# Side-chain substitutions in a minibinder for precorrin-2 dehydrogenase

The target is precorrin-2 dehydrogenase from Urinicoccus.

Target sequence: MKYYPISIDSTDKKVLVLGGGQIASRKIKSLLRGEFEIYVLAEDFDQDLVDLVRLYPHRLHLKGQVLRKDFVFMGYDLLVIATGDPDLNQAMEDYAKTKKILYVRCDKRGDSSFIMEKILQRGPIHGSLSSDGLSPTLTMLIGQEVQDFLEGYDLEKLDLLTQVRDKLMDLDPQDRSQIVKDLFKQDKDAVKKYLEEKNEDQTRDPEEQPSSGSDPASGQDA

Starting binder: MDDLNSEELSDEEREAVKRRLESKGLDEIIEKIRAEYDVEDSDPDIRRTGDRLFLLIFQDKKKDAEPYRFFLNEKSDGSLKLLRA

Here is the predicted structure of the unmutated complex.
Amino acid sequence: MKYYPISIDSTDKKVLVLGGGQIASRKIKSLLRGEFEIYVLAEDFDQDLVDLVRLYPHRLHLKGQVLRKDFVFMGYDLLVIATGDPDLNQAMEDYAKTKKILYVRCDKRGDSSFIMEKILQRGPIHGSLSSDGLSPTLTMLIGQEVQDFLEGYDLEKLDLLTQVRDKLMDLDPQDRSQIVKDLFKQDKDAVKKYLEEKNEDQTRDPEEQPSSGSDPASGQDA
Amino acid sequence: MDDLNSEELSDEEREAVKRRLESKGLDEIIEKIRAEYDVEDSDPDIRRTGDRLFLLIFQDKKKDAEPYRFFLNEKSDGSLKLLRA
């Protein structure tokens, strides 16, 4: 695989998006699933993009300007190149390479330093799917089937199971994992009852306090 | 919020922007907004974010209500595109 899947911490990260059309809007909608601050430079803007500004007025910023091949910038972690001008797109890629800025070109395959994969999500569980751009259609079709499978999990039950894990941070990882595994096989009401009993036990015994600083999305404990 | 990363215009800048946009139908757009939305008759505030995107801010007739915000995009073909913010 050319594009190795990783997660980036999006907190306090800035993304520059060049272009304000449909392609830019789709990329921005995906980026808004994270915590990025997003800055969009374009001459023309679609209503779909302005609709997103209304939903995210403190994280999505538009600037109407003409972009030229000699445009330069600094202070961004990621670059999304989504203009309709191939010569401008090439110039922006060349600039990003020189400055070692991670960039994605939306107008061609195989020339990006990163790609935006299809995100799959159900509550606290998320992942991504890619074909390295070899088949966007297969990725879309298979991705829909995987997403439909994920929708089969009860959202409240998944959330309750993450809370159970937080209450068990004093246990050895193997013991904690086994309890979560056993509860996963049971219905939502059984998970609720377990969590209620564990909350009552902790008000009686302060030595069983959960680790409050743990990230429940940590792969080590998944 | 009324800033949406926009800048306030000086009186001289505001008049230049008004003349530029009026030649492209700004007055008709303002009257259309006044007919469609419950806004005060006062002139809207005009702000800018870059050379091609303007923010129009109209006060709601209802006191204490949030203002109505619209982007006005001066497109590459010279026309004005109204977008609800």

All structures and binding outcomes here are computed predictions, not measurements.

## Variant 1

Substituting L to R at position 53 and F to Y at position 71 makes predicted binding drop sharply. Both original residues sit on binder strands, L53 against target F45 and L62, and F71 against target V50. The variant cannot be docked reliably. Polar groups probably suit this hydrophobic patch poorly, though neither substitution is isolated.

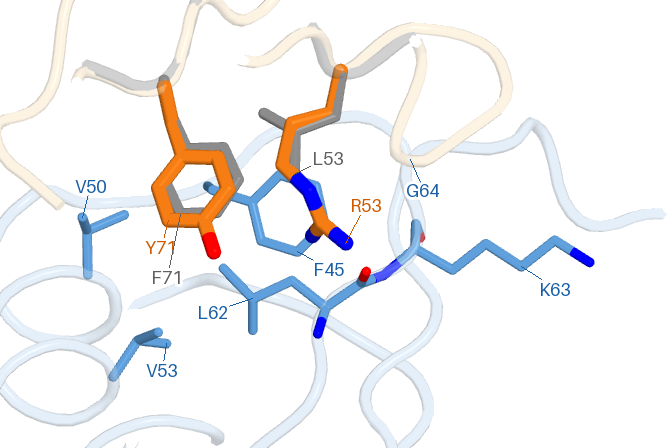
Substitutions L to R at 53 and F to Y at 71, overlaid on the earlier pose, with old side chains gray, new ones orange, and target residues, including F45, V50 and L62, blue. Dashes in these pictures mark polar contacts in a single prediction; a bond that most other predictions lack is treated as absent in the text.

## Variant 2

With R to T at position 52 and D to S at position 60, modelled engagement of the target intensifies. Loop residue 52 loses its salt bridge to target E43 but now hydrogen-bonds to the backbone of target E43 and Q65. Position 60 makes no consistent contact before or after, so threonine is the likelier, though unproven, cause. Both substitutions are carried forward.

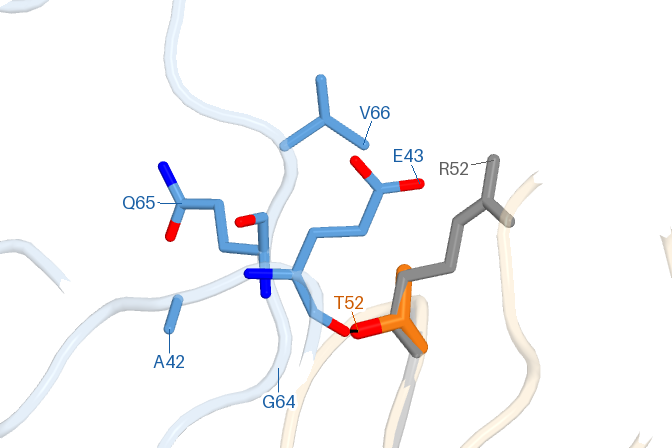
R to T at position 52, beside target E43, G64 and Q65.

## Variant 3

In predicted binding, N to Q at position 73 is a large step backward from the running best. The asparagine, on a strand, hydrogen-bonds to the backbone of target E43 and F45. Glutamine trades the E43 bond for one to target D44, and binder T52 also loses its E43 bond. The longer amide apparently fits this network badly.

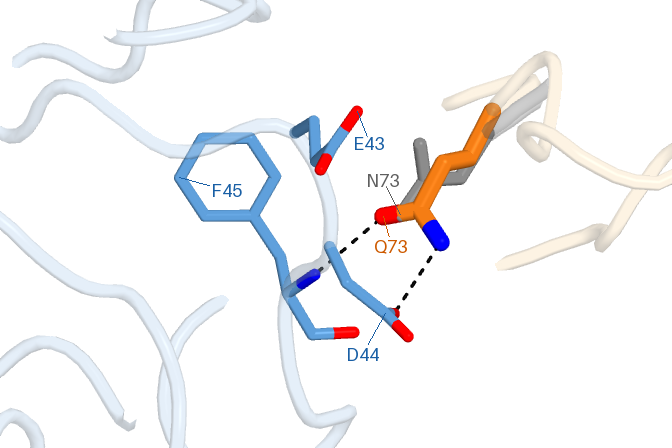
N to Q at position 73, beside target E43, D44 and F45.

## Variant 4

Together, K to R at position 75 and S to R at position 76 increase the binder's predicted affinity. The old residues, where a strand meets a loop, only graze target D44 and E43. Now R75 forms a salt bridge with D44 and R76 with E43, suggesting that long, positive side chains suit this acidic loop. Both join the running best.

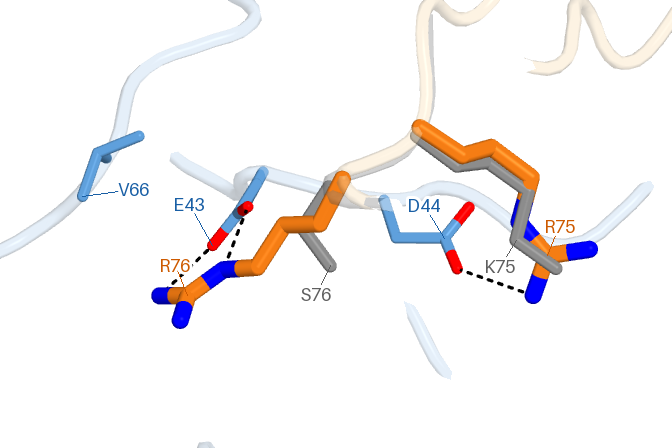
K to R at 75 and S to R at 76, beside target E43 and D44.

## Variant 5

With F to P at position 71 and K to A at position 81, binding is expected to fall far below the running best. No dependable pose emerges. Proline may distort the strand facing target V50 and L62, while alanine cannot reproduce lysine's salt bridge to target D44 or its hydrogen bond to the target's F45 backbone.

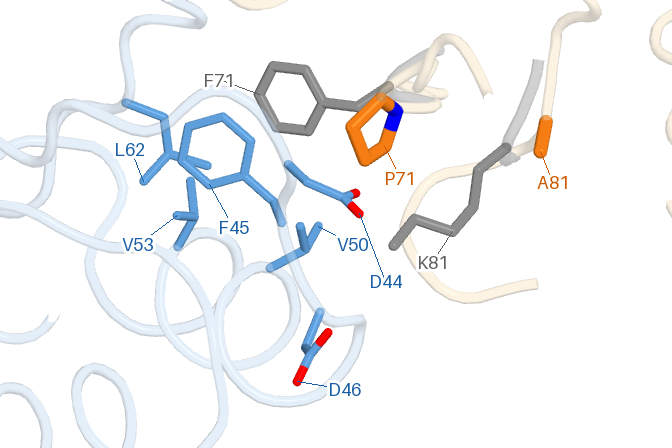
F to P at 71 and K to A at 81, overlaid on the earlier pose near target D44, F45 and V50.

## Variant 6

After T to I at position 49 and L to M at position 83, modelled binding drops steeply. The binder shifts, and neither position keeps a stable contact: loop residue 49 loses its backbone bond to target G64, and strand residue 83 leaves target F45, Q47 and V50. Either substitution could be responsible.

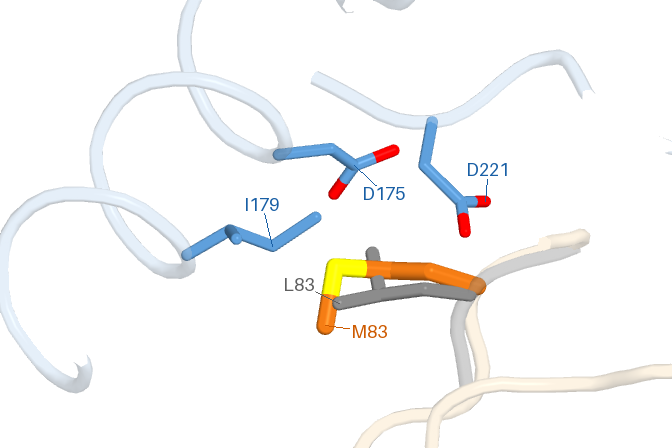
L to M at position 83, with the old binder overlaid on the new pose near target D175, I179 and D221.

## Variant 7

With R to N at position 75 and L to W at position 83, predicted engagement wanes greatly. The binder's placement becomes uncertain. Asparagine lacks the charge that pairs with target D44, and tryptophan may be too bulky for leucine's place against target F45, Q47 and V50.

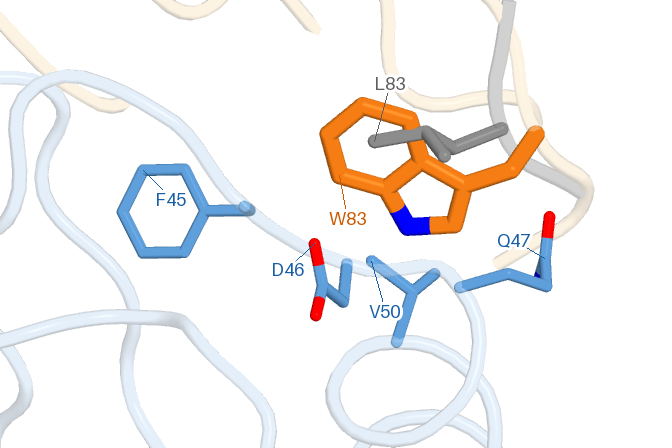
L to W at position 83, overlaid on the earlier pose near target F45, Q47 and V50.

## Variant 8

In computed binding, T to N at position 49 improves on the running best. The backbone bond to target G64 persists, and asparagine restores a hydrogen bond to the backbone of target L62 that disappears in variant 2. Its amide plausibly reaches farther than threonine's hydroxyl. The substitution is kept.

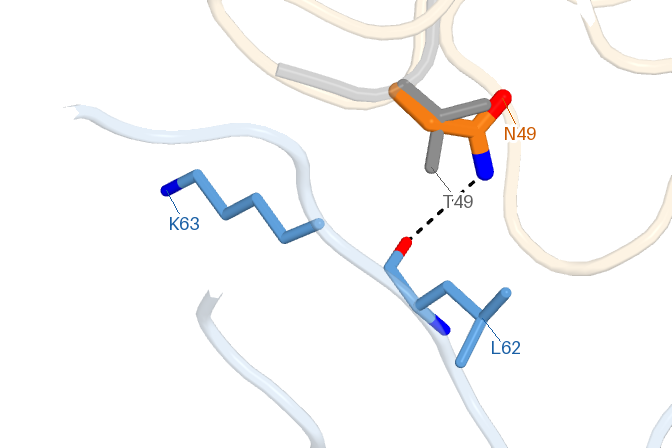
T to N at position 49, beside target L62 and K63.

## Variant 9

Within the binder, L to V at position 53 decreases predicted affinity. Valine still meets target F45 but touches target G64 in place of L62, and binder N73 loses its bond to the F45 backbone. The shorter side chain seems unable to span the hydrophobic patch.

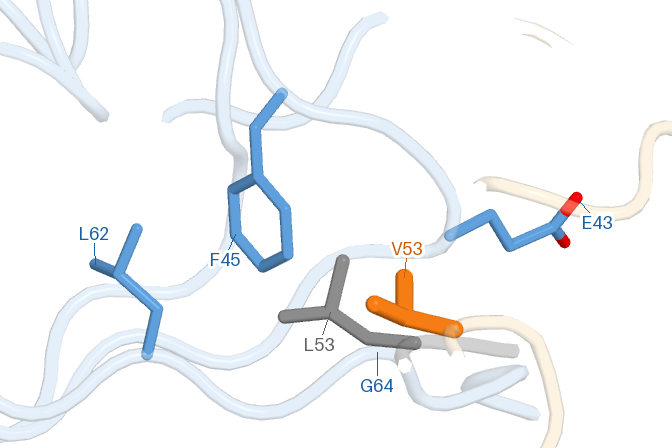
L to V at position 53, beside target F45, L62 and G64.

## Variant 10

With F to M at position 71, binding is expected to decrease greatly relative to the running best. Both side chains rest against target V50, so that contact does not explain the loss. However, binder L4, N5 and L53 lose contact with target P57, H61 and L62, respectively. The rigid ring may help position the wider interface.

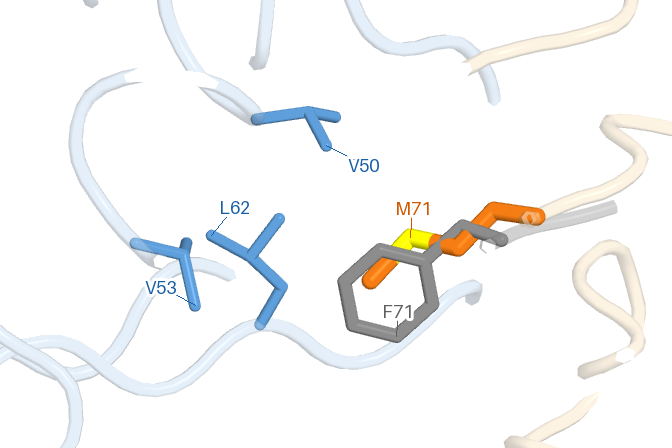
F to M at position 71, beside target V50, V53 and L62.

## Variant 11

Combining D to P at position 51 with N to Q at position 73 makes predicted binding drop. Loop residue 51 loses its backbone hydrogen bond to target G64, perhaps because proline constrains the chain. Glutamine again exchanges the bond to target E43 for one to D44. Both substitutions may contribute.

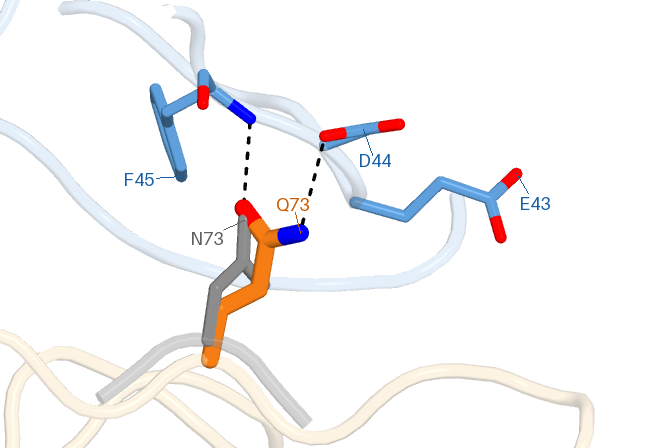
N to Q at position 73, beside target E43, D44 and F45.

## Variant 12

With L to H at position 53, modelled engagement wanes sharply. Like valine, histidine contacts target F45 and G64 but not L62, and binder N73 again loses its bond to F45. A polar ring appears a poor replacement for leucine on this nonpolar surface.

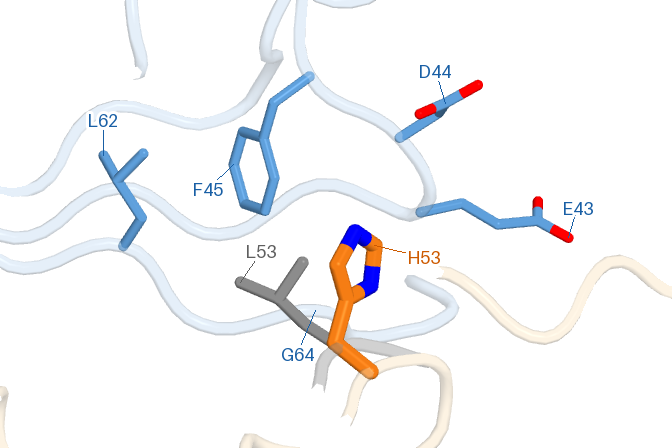
L to H at position 53, beside target F45, L62 and G64.

## Variant 13

In predicted binding, L to Q at position 83 is a step backward. Glutamine stays against target Q47 and V50 but replaces packing against target F45 with a hydrogen bond to its backbone, while binder N73 loses its own bond there. The new polar contact apparently fails to repay these losses.

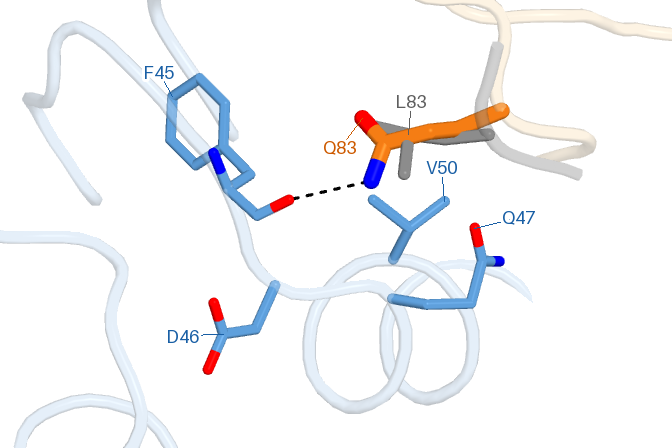
L to Q at position 83, beside target F45, Q47 and V50.

## Variant 14

Together, N to S at position 49 and L to F at position 53 greatly decrease computed affinity. Serine keeps the bonds to target L62 and G64, and phenylalanine still contacts target F45 and L62. Binder L83 loses contact with F45, possibly through crowding, but the contacts hardly explain so large a decline.

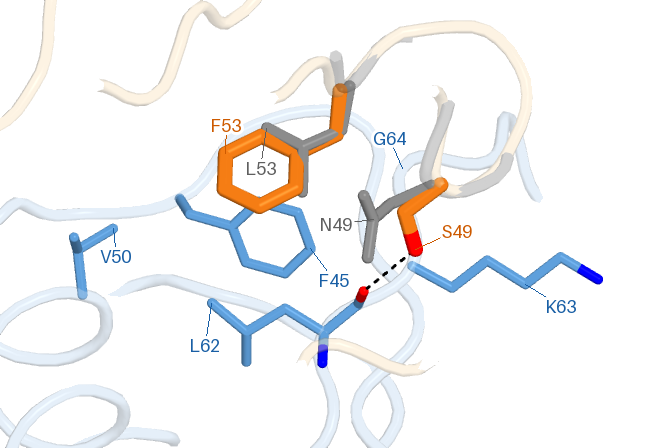
N to S at 49 and L to F at 53, beside target F45, L62 and G64.

## Variant 15

With L to H at position 4 and L to N at position 53, binding is expected to fall steeply. Loop residue 4 moves from target P57 to H61. Asparagine leaves target L62 and only brushes F45 and G64. Lost hydrophobic packing is a likely cause, though the two effects cannot be separated.

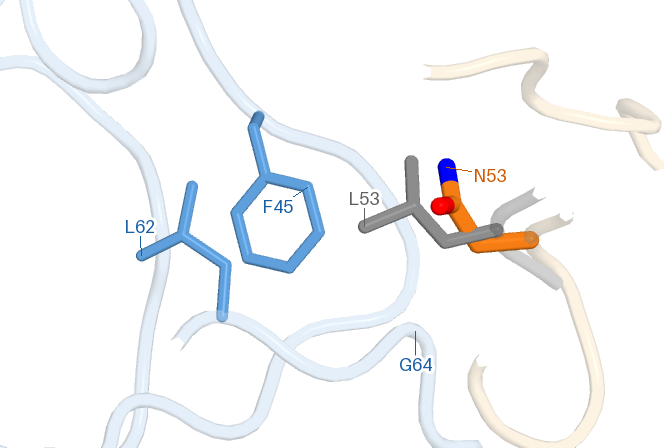
L to N at position 53, beside target F45, L62 and G64.

## Variant 16

After E to K at position 74 and L to P at position 83, predicted binding drops sharply. No reliable pose is found. Binder E74 has only marginal contact with target E43, whereas L83 lies against target F45, Q47 and V50. Proline, which disrupts strands, is therefore the stronger suspect.

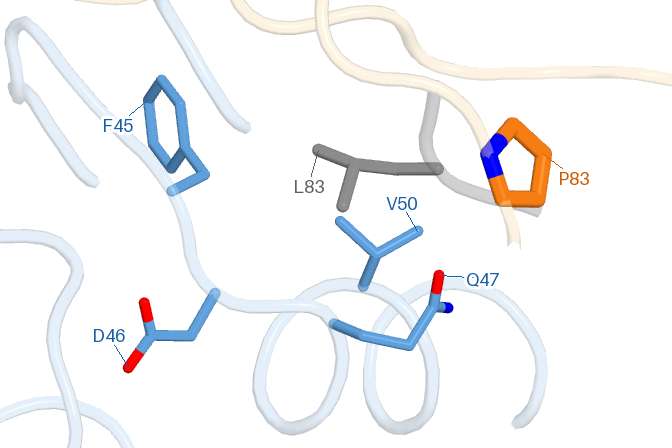
L to P at position 83, overlaid on the earlier pose near target F45, Q47 and V50.

## Variant 17

With T to R at position 52 and K to I at position 81, computed engagement wanes greatly. The pose is again uncertain. The variant removes the threonine that bonds to the backbone of target E43 and Q65, and the lysine that holds target D44 and F45. The starting binder accommodates R52, which hints that losing K81 matters more.

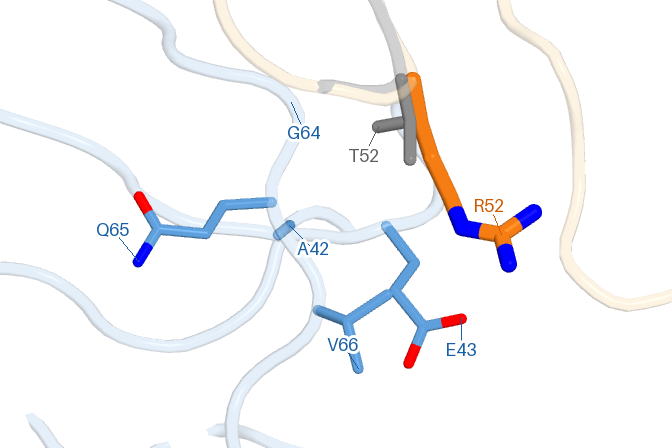
T to R at position 52, beside target E43, G64 and Q65.

## The final design

The overall best is variant 8: MDDLNSEELSDEEREAVKRRLESKGLDEIIEKIRAEYDVEDSDPDIRRNGDTLFLLIFQSKKKDAEPYRFFLNERRDGSLKLLRA

It carries N49, T52, S60, R75 and R76, and is predicted to bind far better than the starting binder, with a confidently modelled interface.

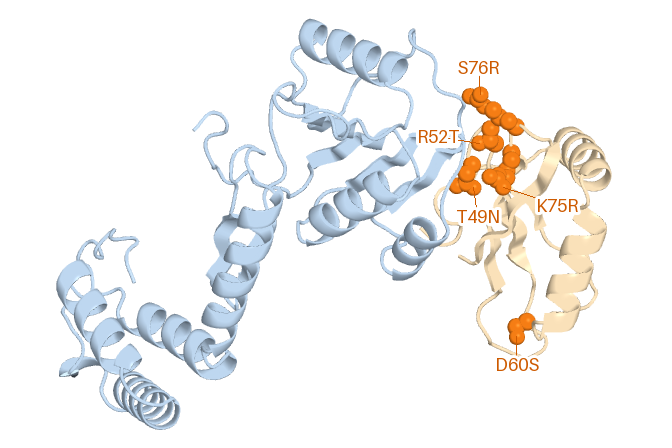
The final complex, with the target pale blue, the binder pale orange, and side chains that differ from the start as orange spheres.

## What this target wants from a binder

The predictions favor closely fitted hydrophobic side chains against target F45, V50 and L62: leucine at binder positions 53 and 83, and phenylalanine at 71. Hydrophobicity alone seems insufficient, since V53 and M71 each lower predicted binding.

Along the target's backbone, they favor compact hydrogen-bonding residues: binder N49 for target L62, T52 for E43 and Q65, and N73 for E43 and F45. The binder's own backbone at 49, 51 and 52 bonds to target G64. Opposite the acidic target residues E43 and D44, they favor the positive charges of binder R75, R76 and K81.

The predictions argue against lengthening N73 to glutamine or placing polar residues at 53 or 83. They also disfavor interface prolines, bulky aromatics at 53 or 83, and removal of K81, although that evidence comes only from paired substitutions.